# Nanobody mutations against a Bacillota DUF1413 domain-containing protein

Target sequence: MKVNVDTSLNDLFNIATTTLQDVDQGEEFIVKDLFRGVEWKRIAKGNRTKLGSMFFAFANGEGNELIQPLGKTPQNQQIYKKL

Starting nanobody, numbered sequentially along the chain: QVQLQESGGGLVQPGGSLRLSCAASGFTFSDDFMYWVRQAPEKGLEWVSTISWDGDMTYYKDSVKGRFTVSRDNAKNTLYLQMNSLKPEDAAQYYCAKADPDKPGDPGSDPRWPYRGQGTQVTVSS

Co-folded model of the target and the binder:
Amino acid sequence: MKVNVDTSLNDLFNIATTTLQDVDQGEEFIVKDLFRGVEWKRIAKGNRTKLGSMFFAFANGEGNELIQPLGKTPQNQQIYKKL
Amino acid sequence: QVQLQESGGGLVQPGGSLRLSCAASGFTFSDDFMYWVRQAPEKGLEWVSTISWDGDMTYYKDSVKGRFTVSRDNAKNTLYLQMNSLKPEDAAQYYCAKADPDKPGDPGSDPRWPYRGQGTQVTVSS
């Protein structure tokens, strides 16, 4: 699926969770890491913020046994650990 | 500050129904994802359901899917859980919950949901 400015929030979330399958146990990451660099630049800033909130909700809901929030980077990005 | 208050629990027979309510205050309810979690005696907290800020996205633990329905009324700052076809395995203390980005917890030892009410007991007689 090509990521562009019009890619829906639900599609962005599905891309992130699909990529998460390839993250190894114990690896730490931020949501940006689940996208290719060129893809991340295409996502509108408002959607990046909403995606971050959705992923945090996933980590505390359906994904609570898959990933663990660890705190934030100095740039205020939520860090996760693949469990 | 953040206050959550659950109600609507009780004793029901297997196959019965209950509707739980959660009154919320001290935060902007309509901006947050909300969660239902439950705890059986001598067990940890178990995620049950998630609902998005506007109610458009709902998620359920597999074992309750099709039987439970989460909903919210943002005008009343109230979260609901309609529980149908209740089974003995559903018996637990039920909490409505909210996450905090600044209190993420540690794996294996910290509550994932730092904001919870007192809970409401659901008992299913066998």

All structures and effects described here came from computational prediction, not measurement.

## Phe33 to Leu, Tyr35 to Phe, Arg112 to Ile

In the binder's CDR1, Phe33 touched target Met54 and Ala57, and Tyr35 touched Asn60 and Gly61. In CDR3, Arg112 hydrogen-bonded to the target backbone at Ala59, Asn64 and Ile67. The mutant was predicted to hold on more loosely than the starting design, which remained the reference. No reliable binding mode emerged, possibly because isoleucine cannot replace arginine's hydrogen bonds.

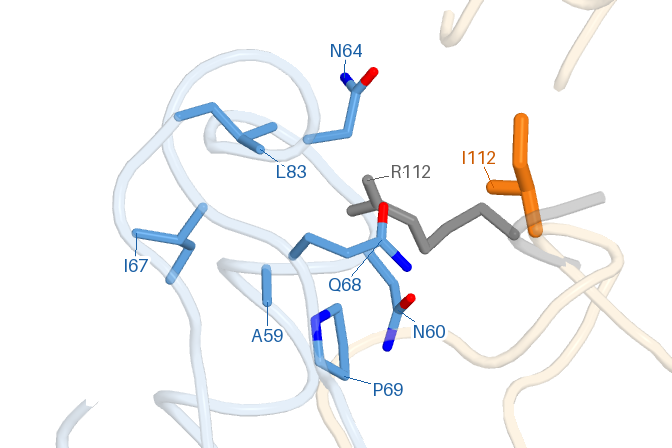
Arg112 to Ile, overlaid on the reference pose near target Ala59, Asn64 and Ile67, with the old side chain gray, the new orange and target residues blue. In every panel, a dashed line is a polar contact in that particular model; the text counts only contacts that most of the models share.

## Tyr35 to Trp, Pro104 to Leu, Pro107 to Thr

Tyr35 lay against target Asn60 and Gly61; in CDR3, Pro104 met Leu70 and Pro107 met Gln68 and Leu83. For predicted binding, these mutations were inconsequential, and they were dropped. Trp35 reached target Ala57 and bonded to the Asn60 backbone, perhaps offsetting lost contacts at binder positions 105 and 107.

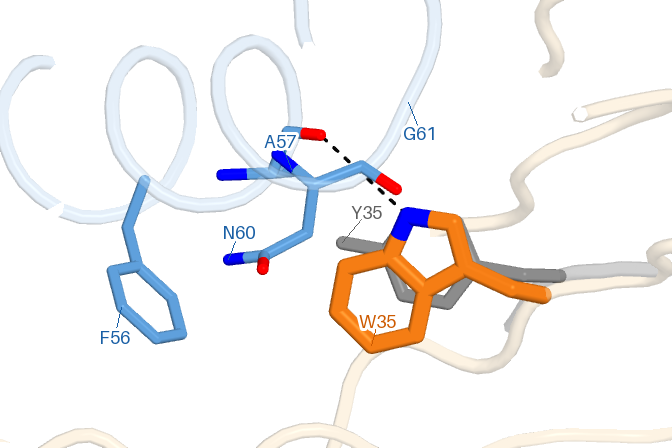
Tyr35 to Trp beside target Ala57 and Asn60.

## Ala99 to Ile, Pro107 to Leu

CDR3's Ala99 sat against target Phe56 and Asn60, and Pro107 against Gln68 and Leu83. With both replaced, the binder was expected to bind less avidly. It could not be placed with confidence; branched isoleucine may have crowded the target helix.

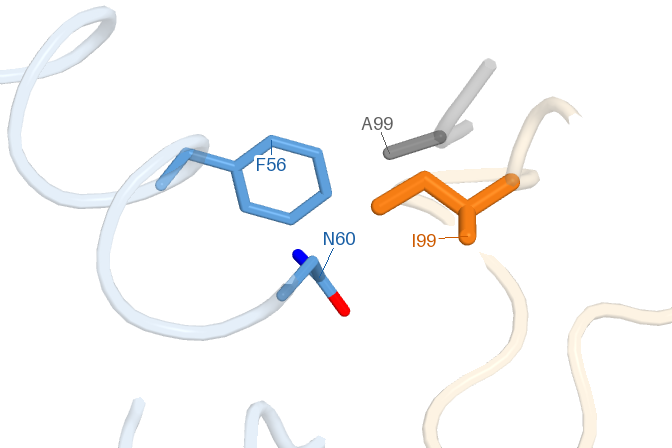
Ala99 to Ile beside target Phe56 and Asn60.

## Tyr59 to Asn, Pro104 to Ala

CDR2's Tyr59 grazed target Glu62, while Pro104 rested on Leu70. Incorporating these mutations boosted predicted affinity, making this mutant the reference. Asn59 hydrogen-bonded to target Glu62, and Ala104 met Pro69. The amide's new bond may have helped outweigh several lost CDR3 contacts.

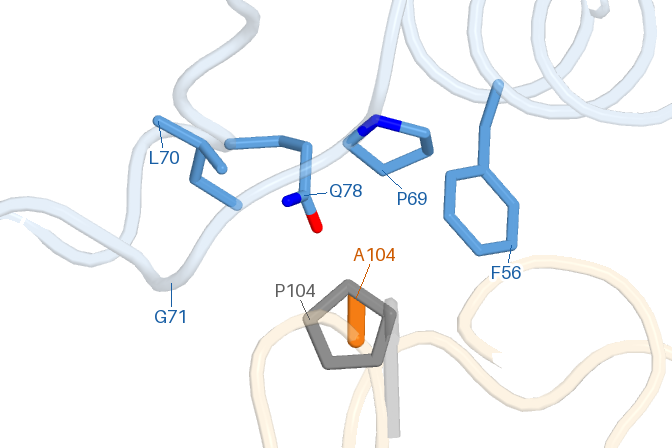
Pro104 to Ala near target Pro69 and Leu70.

## Lys103 to Pro, Ala104 to Pro, Pro111 to Lys

Within CDR3, Lys103 had no stable partner, Ala104 touched target Pro69, and Pro111 skimmed Asn60 and Gln68. The computed verdict was improvement, and all three mutations were kept. Pro103 settled against target Phe56, Pro69 and Gln78, while Pro104 made only glancing contact and Lys111 nothing lasting. The added prolines plausibly stiffened the loop in a useful shape.

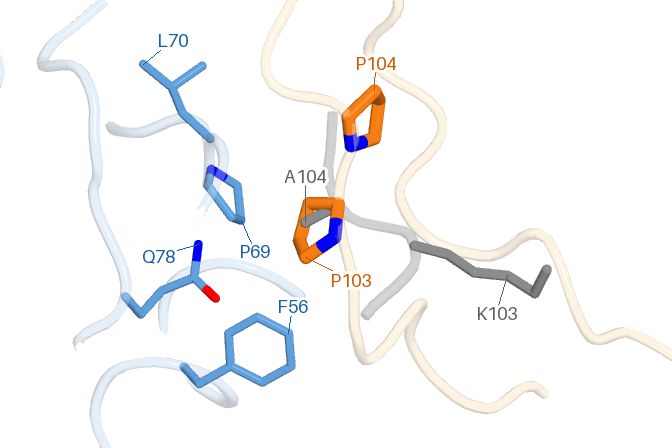
Ala104 to Pro and Lys103 to Pro near target Phe56 and Pro69, with the old binder overlaid on the new pose.

## Phe33 to Arg, Tyr35 to His, Pro107 to Ser

Phe33 contacted target Ser53 and Ala57, Tyr35 contacted Asn60, and Pro107's backbone bonded to Gln68. After these mutations, the modelled binder held on far more loosely than the reference. It found no convincing position, perhaps because a charge suited the small, nonpolar target Ala57 poorly.

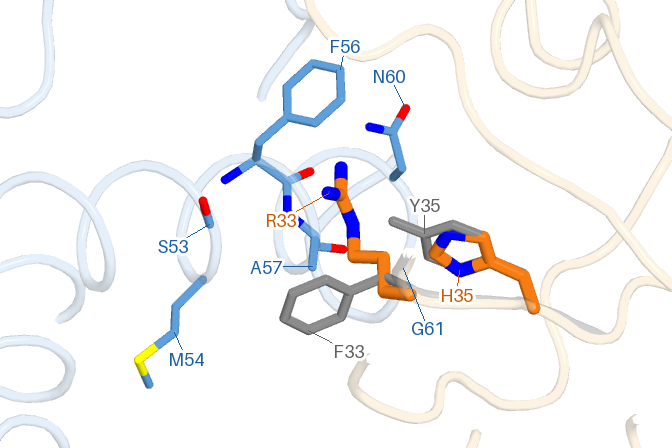
Phe33 to Arg and Tyr35 to His, overlaid on the reference pose near target Ala57 and Asn60.

## Tyr35 to Gly, Asp110 to Ser, Arg112 to Lys

Tyr35 touched target Asn60, CDR3's Asp110 touched Gln68, and Arg112 bonded to the target backbone. For predicted binding, the combination was very harmful. The complex was uncertain, but glycine probably sacrificed packing, and lysine keeps arginine's charge without its hydrogen-bonding geometry.

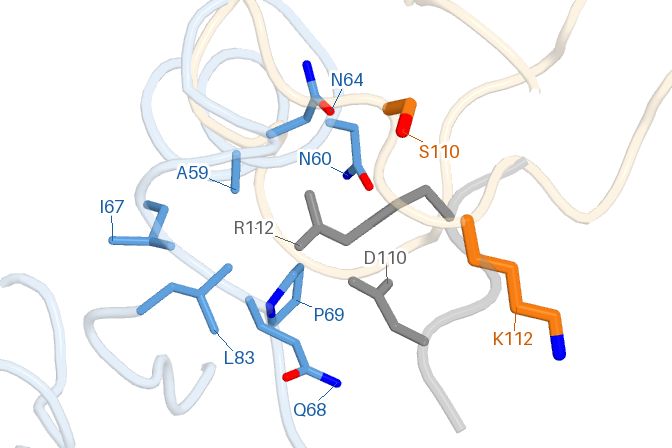
Arg112 to Lys and Asp110 to Ser, overlaid on the reference pose near target Ala59, Asn64 and Gln68.

## Tyr35 to Val, Thr50 to Val, Asn59 to Tyr

Tyr35 met target Asn60, CDR2's Thr50 brushed Ala57 and Gly61, and Asn59 bonded to Glu62. This mutant was expected to bind more avidly and became the reference. The binder shifted: both valines touched target Asn60, and Val50 and the restored Tyr59 covered Ala57. Framework Trp47 and CDR3's Pro101 gained hydrogen bonds to the target backbone at Gly61 and Gly71, respectively. Compact nonpolar side chains may have allowed a better fit against the helix.

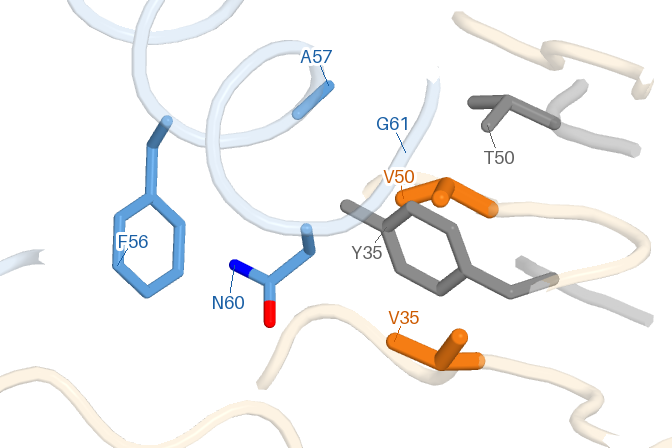
Tyr35 to Val and Thr50 to Val beside target Ala57 and Asn60.

## Phe33 to Val

Phe33 now spanned target Ser53, Phe56 and Ala57. Incorporating valine reduced predicted affinity. It retained only the Phe56 contact, suggesting that covering this stretch of helix took the ring's breadth.

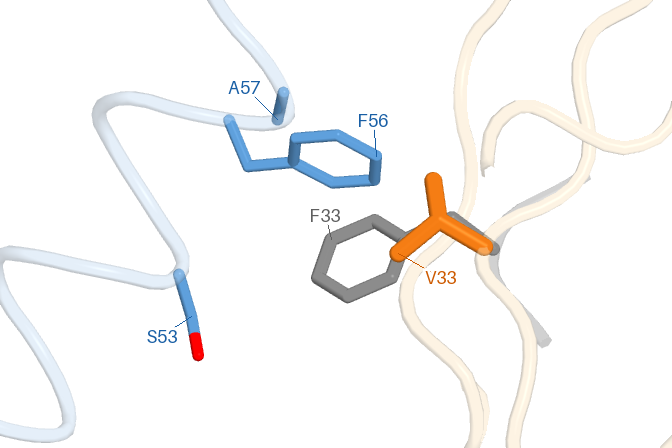
Phe33 to Val beside target Ser53, Phe56 and Ala57.

## Pro103 to Asn

Pro103 touched target Pro69 and bonded through its backbone to Gln68. With asparagine introduced, the predicted verdict was improvement, and the mutation was kept. Asn103 had no persistent contact, but binder Ala99, Pro101 and Pro104 gained packing against target Asn60, Lys72 and Gln68, respectively. Despite some losses elsewhere, a freer backbone may have seated these neighbors better.

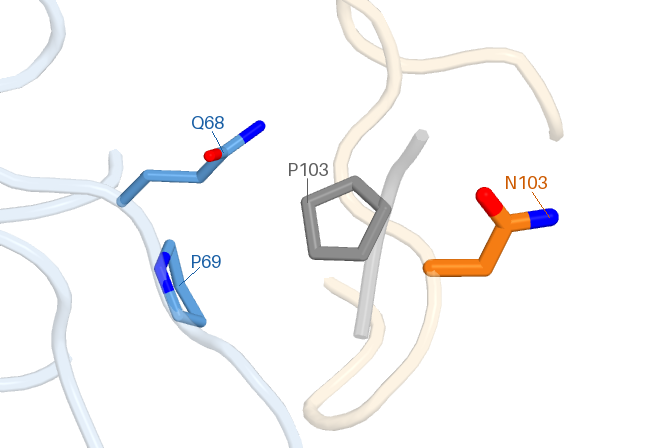
Pro103 to Asn near target Gln68 and Pro69.

## Val35 to Gly, Gly105 to Leu, Arg112 to Ile

Val35 touched target Asn60, Gly105's backbone bonded to Gln68, and Arg112 bonded to Ala59. The mutant's predicted hold was far looser than the reference's. No dependable arrangement appeared; leucine might have distorted CDR3 while the other mutations removed contacts.

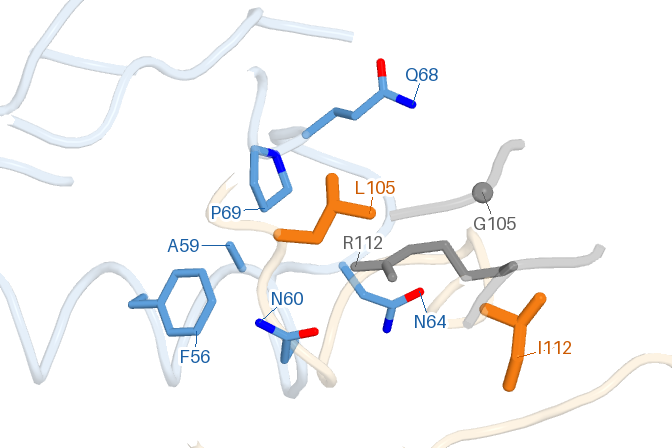
Gly105 to Leu and Arg112 to Ile, overlaid on the reference pose near target Ala59 and Gln68.

## Val35 to Tyr

Val35 rested against target Asn60. Restoring the original tyrosine was very harmful to computed binding and left the binder's placement unresolved. Tyrosine and tryptophan had both been accommodated earlier, so the shifted interface probably no longer had room for a large ring.

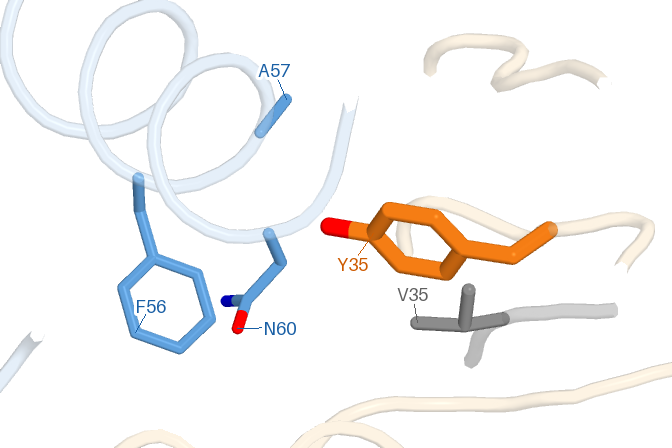
Val35 to Tyr beside target Phe56, Ala57 and Asn60.

## Ala99 to Arg, Asp100 to Lys, Asp102 to Thr

Ala99 contacted target Phe56 and Asn60, while both CDR3 aspartates grazed the area around Pro69. With these mutations, the binder was expected to bind far less avidly. Arg99 reached target Asn60 and Pro69, the binder moved, and Thr102 took over Pro101's backbone bond to Gly71. Added bulk or positive charge may have displaced the loop.

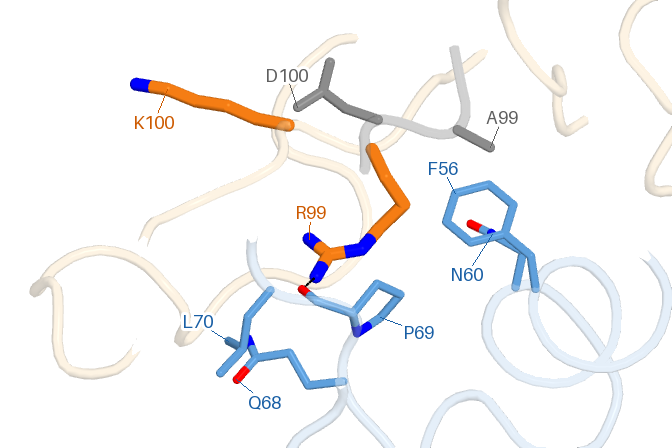
Ala99 to Arg and Asp100 to Lys near target Phe56, Asn60 and Pro69.

## Ala99 to Leu, Asp102 to Asn, Pro104 to Leu

Ala99 met target Phe56 and Asn60, Asp102 skimmed the strand around Gly71, and Pro104 lay on Gln68 and Pro69. Incorporating these mutations sharply reduced predicted affinity. Leu99 kept alanine's partners, Asn102 stayed peripheral, and Leu104 traded packing for a backbone bond to Gln68. Binder Phe33, Val35 and Val50 lost helix contacts, as though Leu99 propped the surfaces apart.

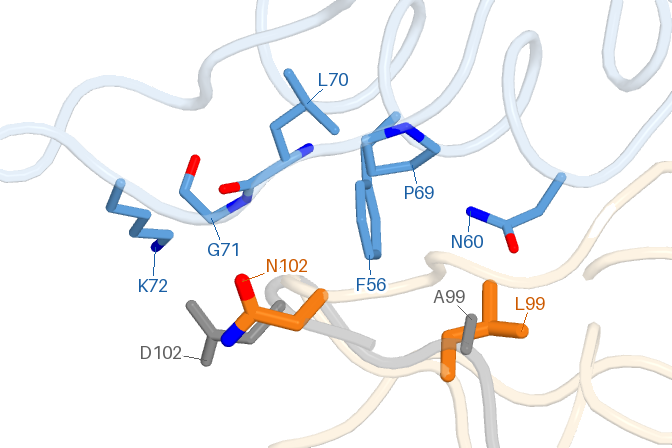
Ala99 to Leu and Asp102 to Asn near target Phe56, Asn60 and Gly71.

## Arg112 to Ser

Arg112 hydrogen-bonded to the backbone of target Ala59. With serine introduced, the computed verdict was impairment. Ser112 made no lasting contact, presumably being too short to bridge the gap.

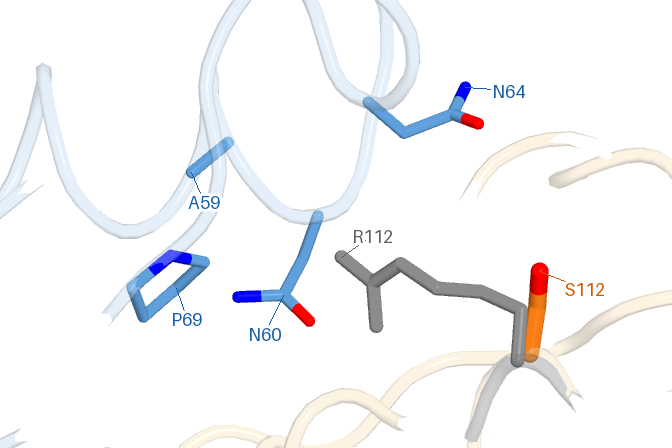
Arg112 to Ser near target Ala59 and Asn64.

## Phe33 to Tyr, Met57 to Asp, Tyr59 to Ile

Binder Phe33 and Tyr59 shared target Ala57, while CDR2's Met57 lay along target Lys50, Ser53 and Met54. After these mutations, the modelled grip was far looser than the reference's. No trustworthy complex remained to explain this, though burying aspartate in methionine's place could have been costly.

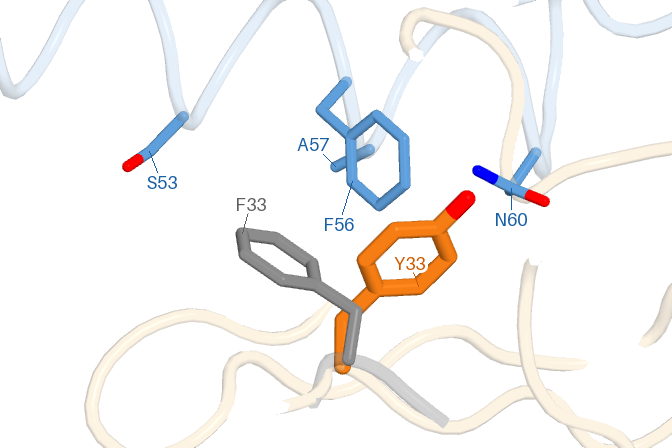
Phe33 to Tyr, overlaid on the reference pose near target Ser53, Phe56 and Ala57.

## Trp113 to Thr

CDR3's Trp113 hydrogen-bonded to target Asn60 and leaned on both Asn60 and Asn64. For predicted binding, this mutation was very harmful. The binder had no well-defined position, probably because threonine could not supply the indole's broad face and well-placed donor.

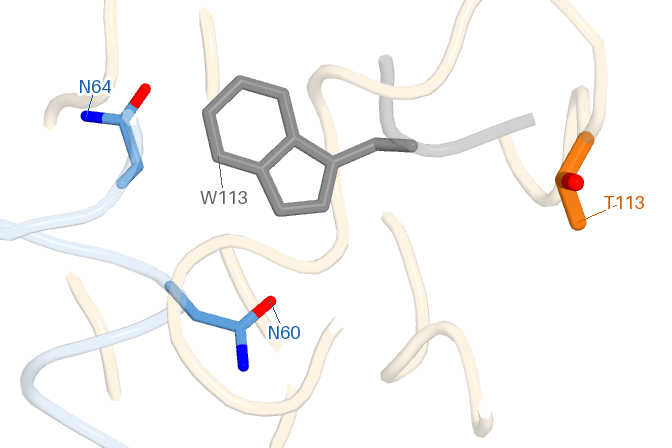
Trp113 to Thr, overlaid on the reference pose near target Asn60 and Asn64.

## The final design and what the predictions favored

The best design carried Tyr35 to Val, Thr50 to Val, Lys103 to Asn and Pro111 to Lys, and was predicted to bind far better than the start.

Final sequence: QVQLQESGGGLVQPGGSLRLSCAASGFTFSDDFMVWVRQAPEKGLEWVSVISWDGDMTYYKDSVKGRFTVSRDNAKNTLYLQMNSLKPEDAAQYYCAKADPDNPGDPGSDKRWPYRGQGTQVTVSS

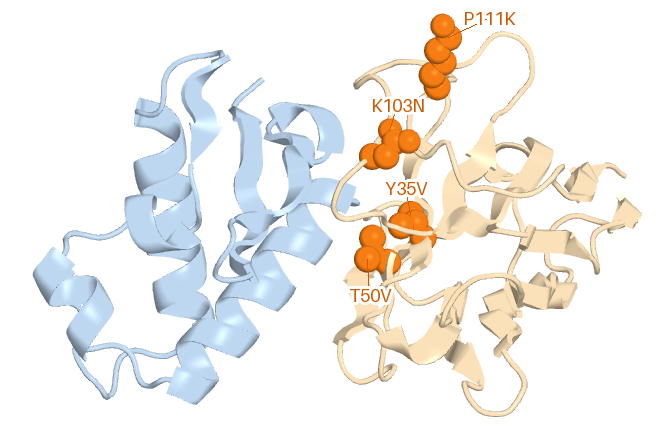
The final complex, with the target pale blue, the binder pale orange and side chains that differ from the start as orange spheres.

Against the target helix from Lys50 to Asn60, the predictions favored a largely nonpolar binder surface: broad Phe33, compact Val35, Val50 and Ala99, and flanking Met57 and Tyr59. Binder Trp47, Arg112 and Trp113 added hydrogen bonds near the helix's end. Along the target strand from Gln68 to Lys72, they favored packing and backbone bonds from binder Pro101, Pro104 and Gly105, with asparagine preferred over proline at 103.

Single mutations gave the clearest warnings: the predictions disfavored shrinking binder Phe33, Arg112 or especially Trp113, and returning tyrosine to position 35 in the final setting. Bulk at 99, glycine at 35 and charge at 33 or 57 also looked best avoided, although these were tried only alongside other mutations.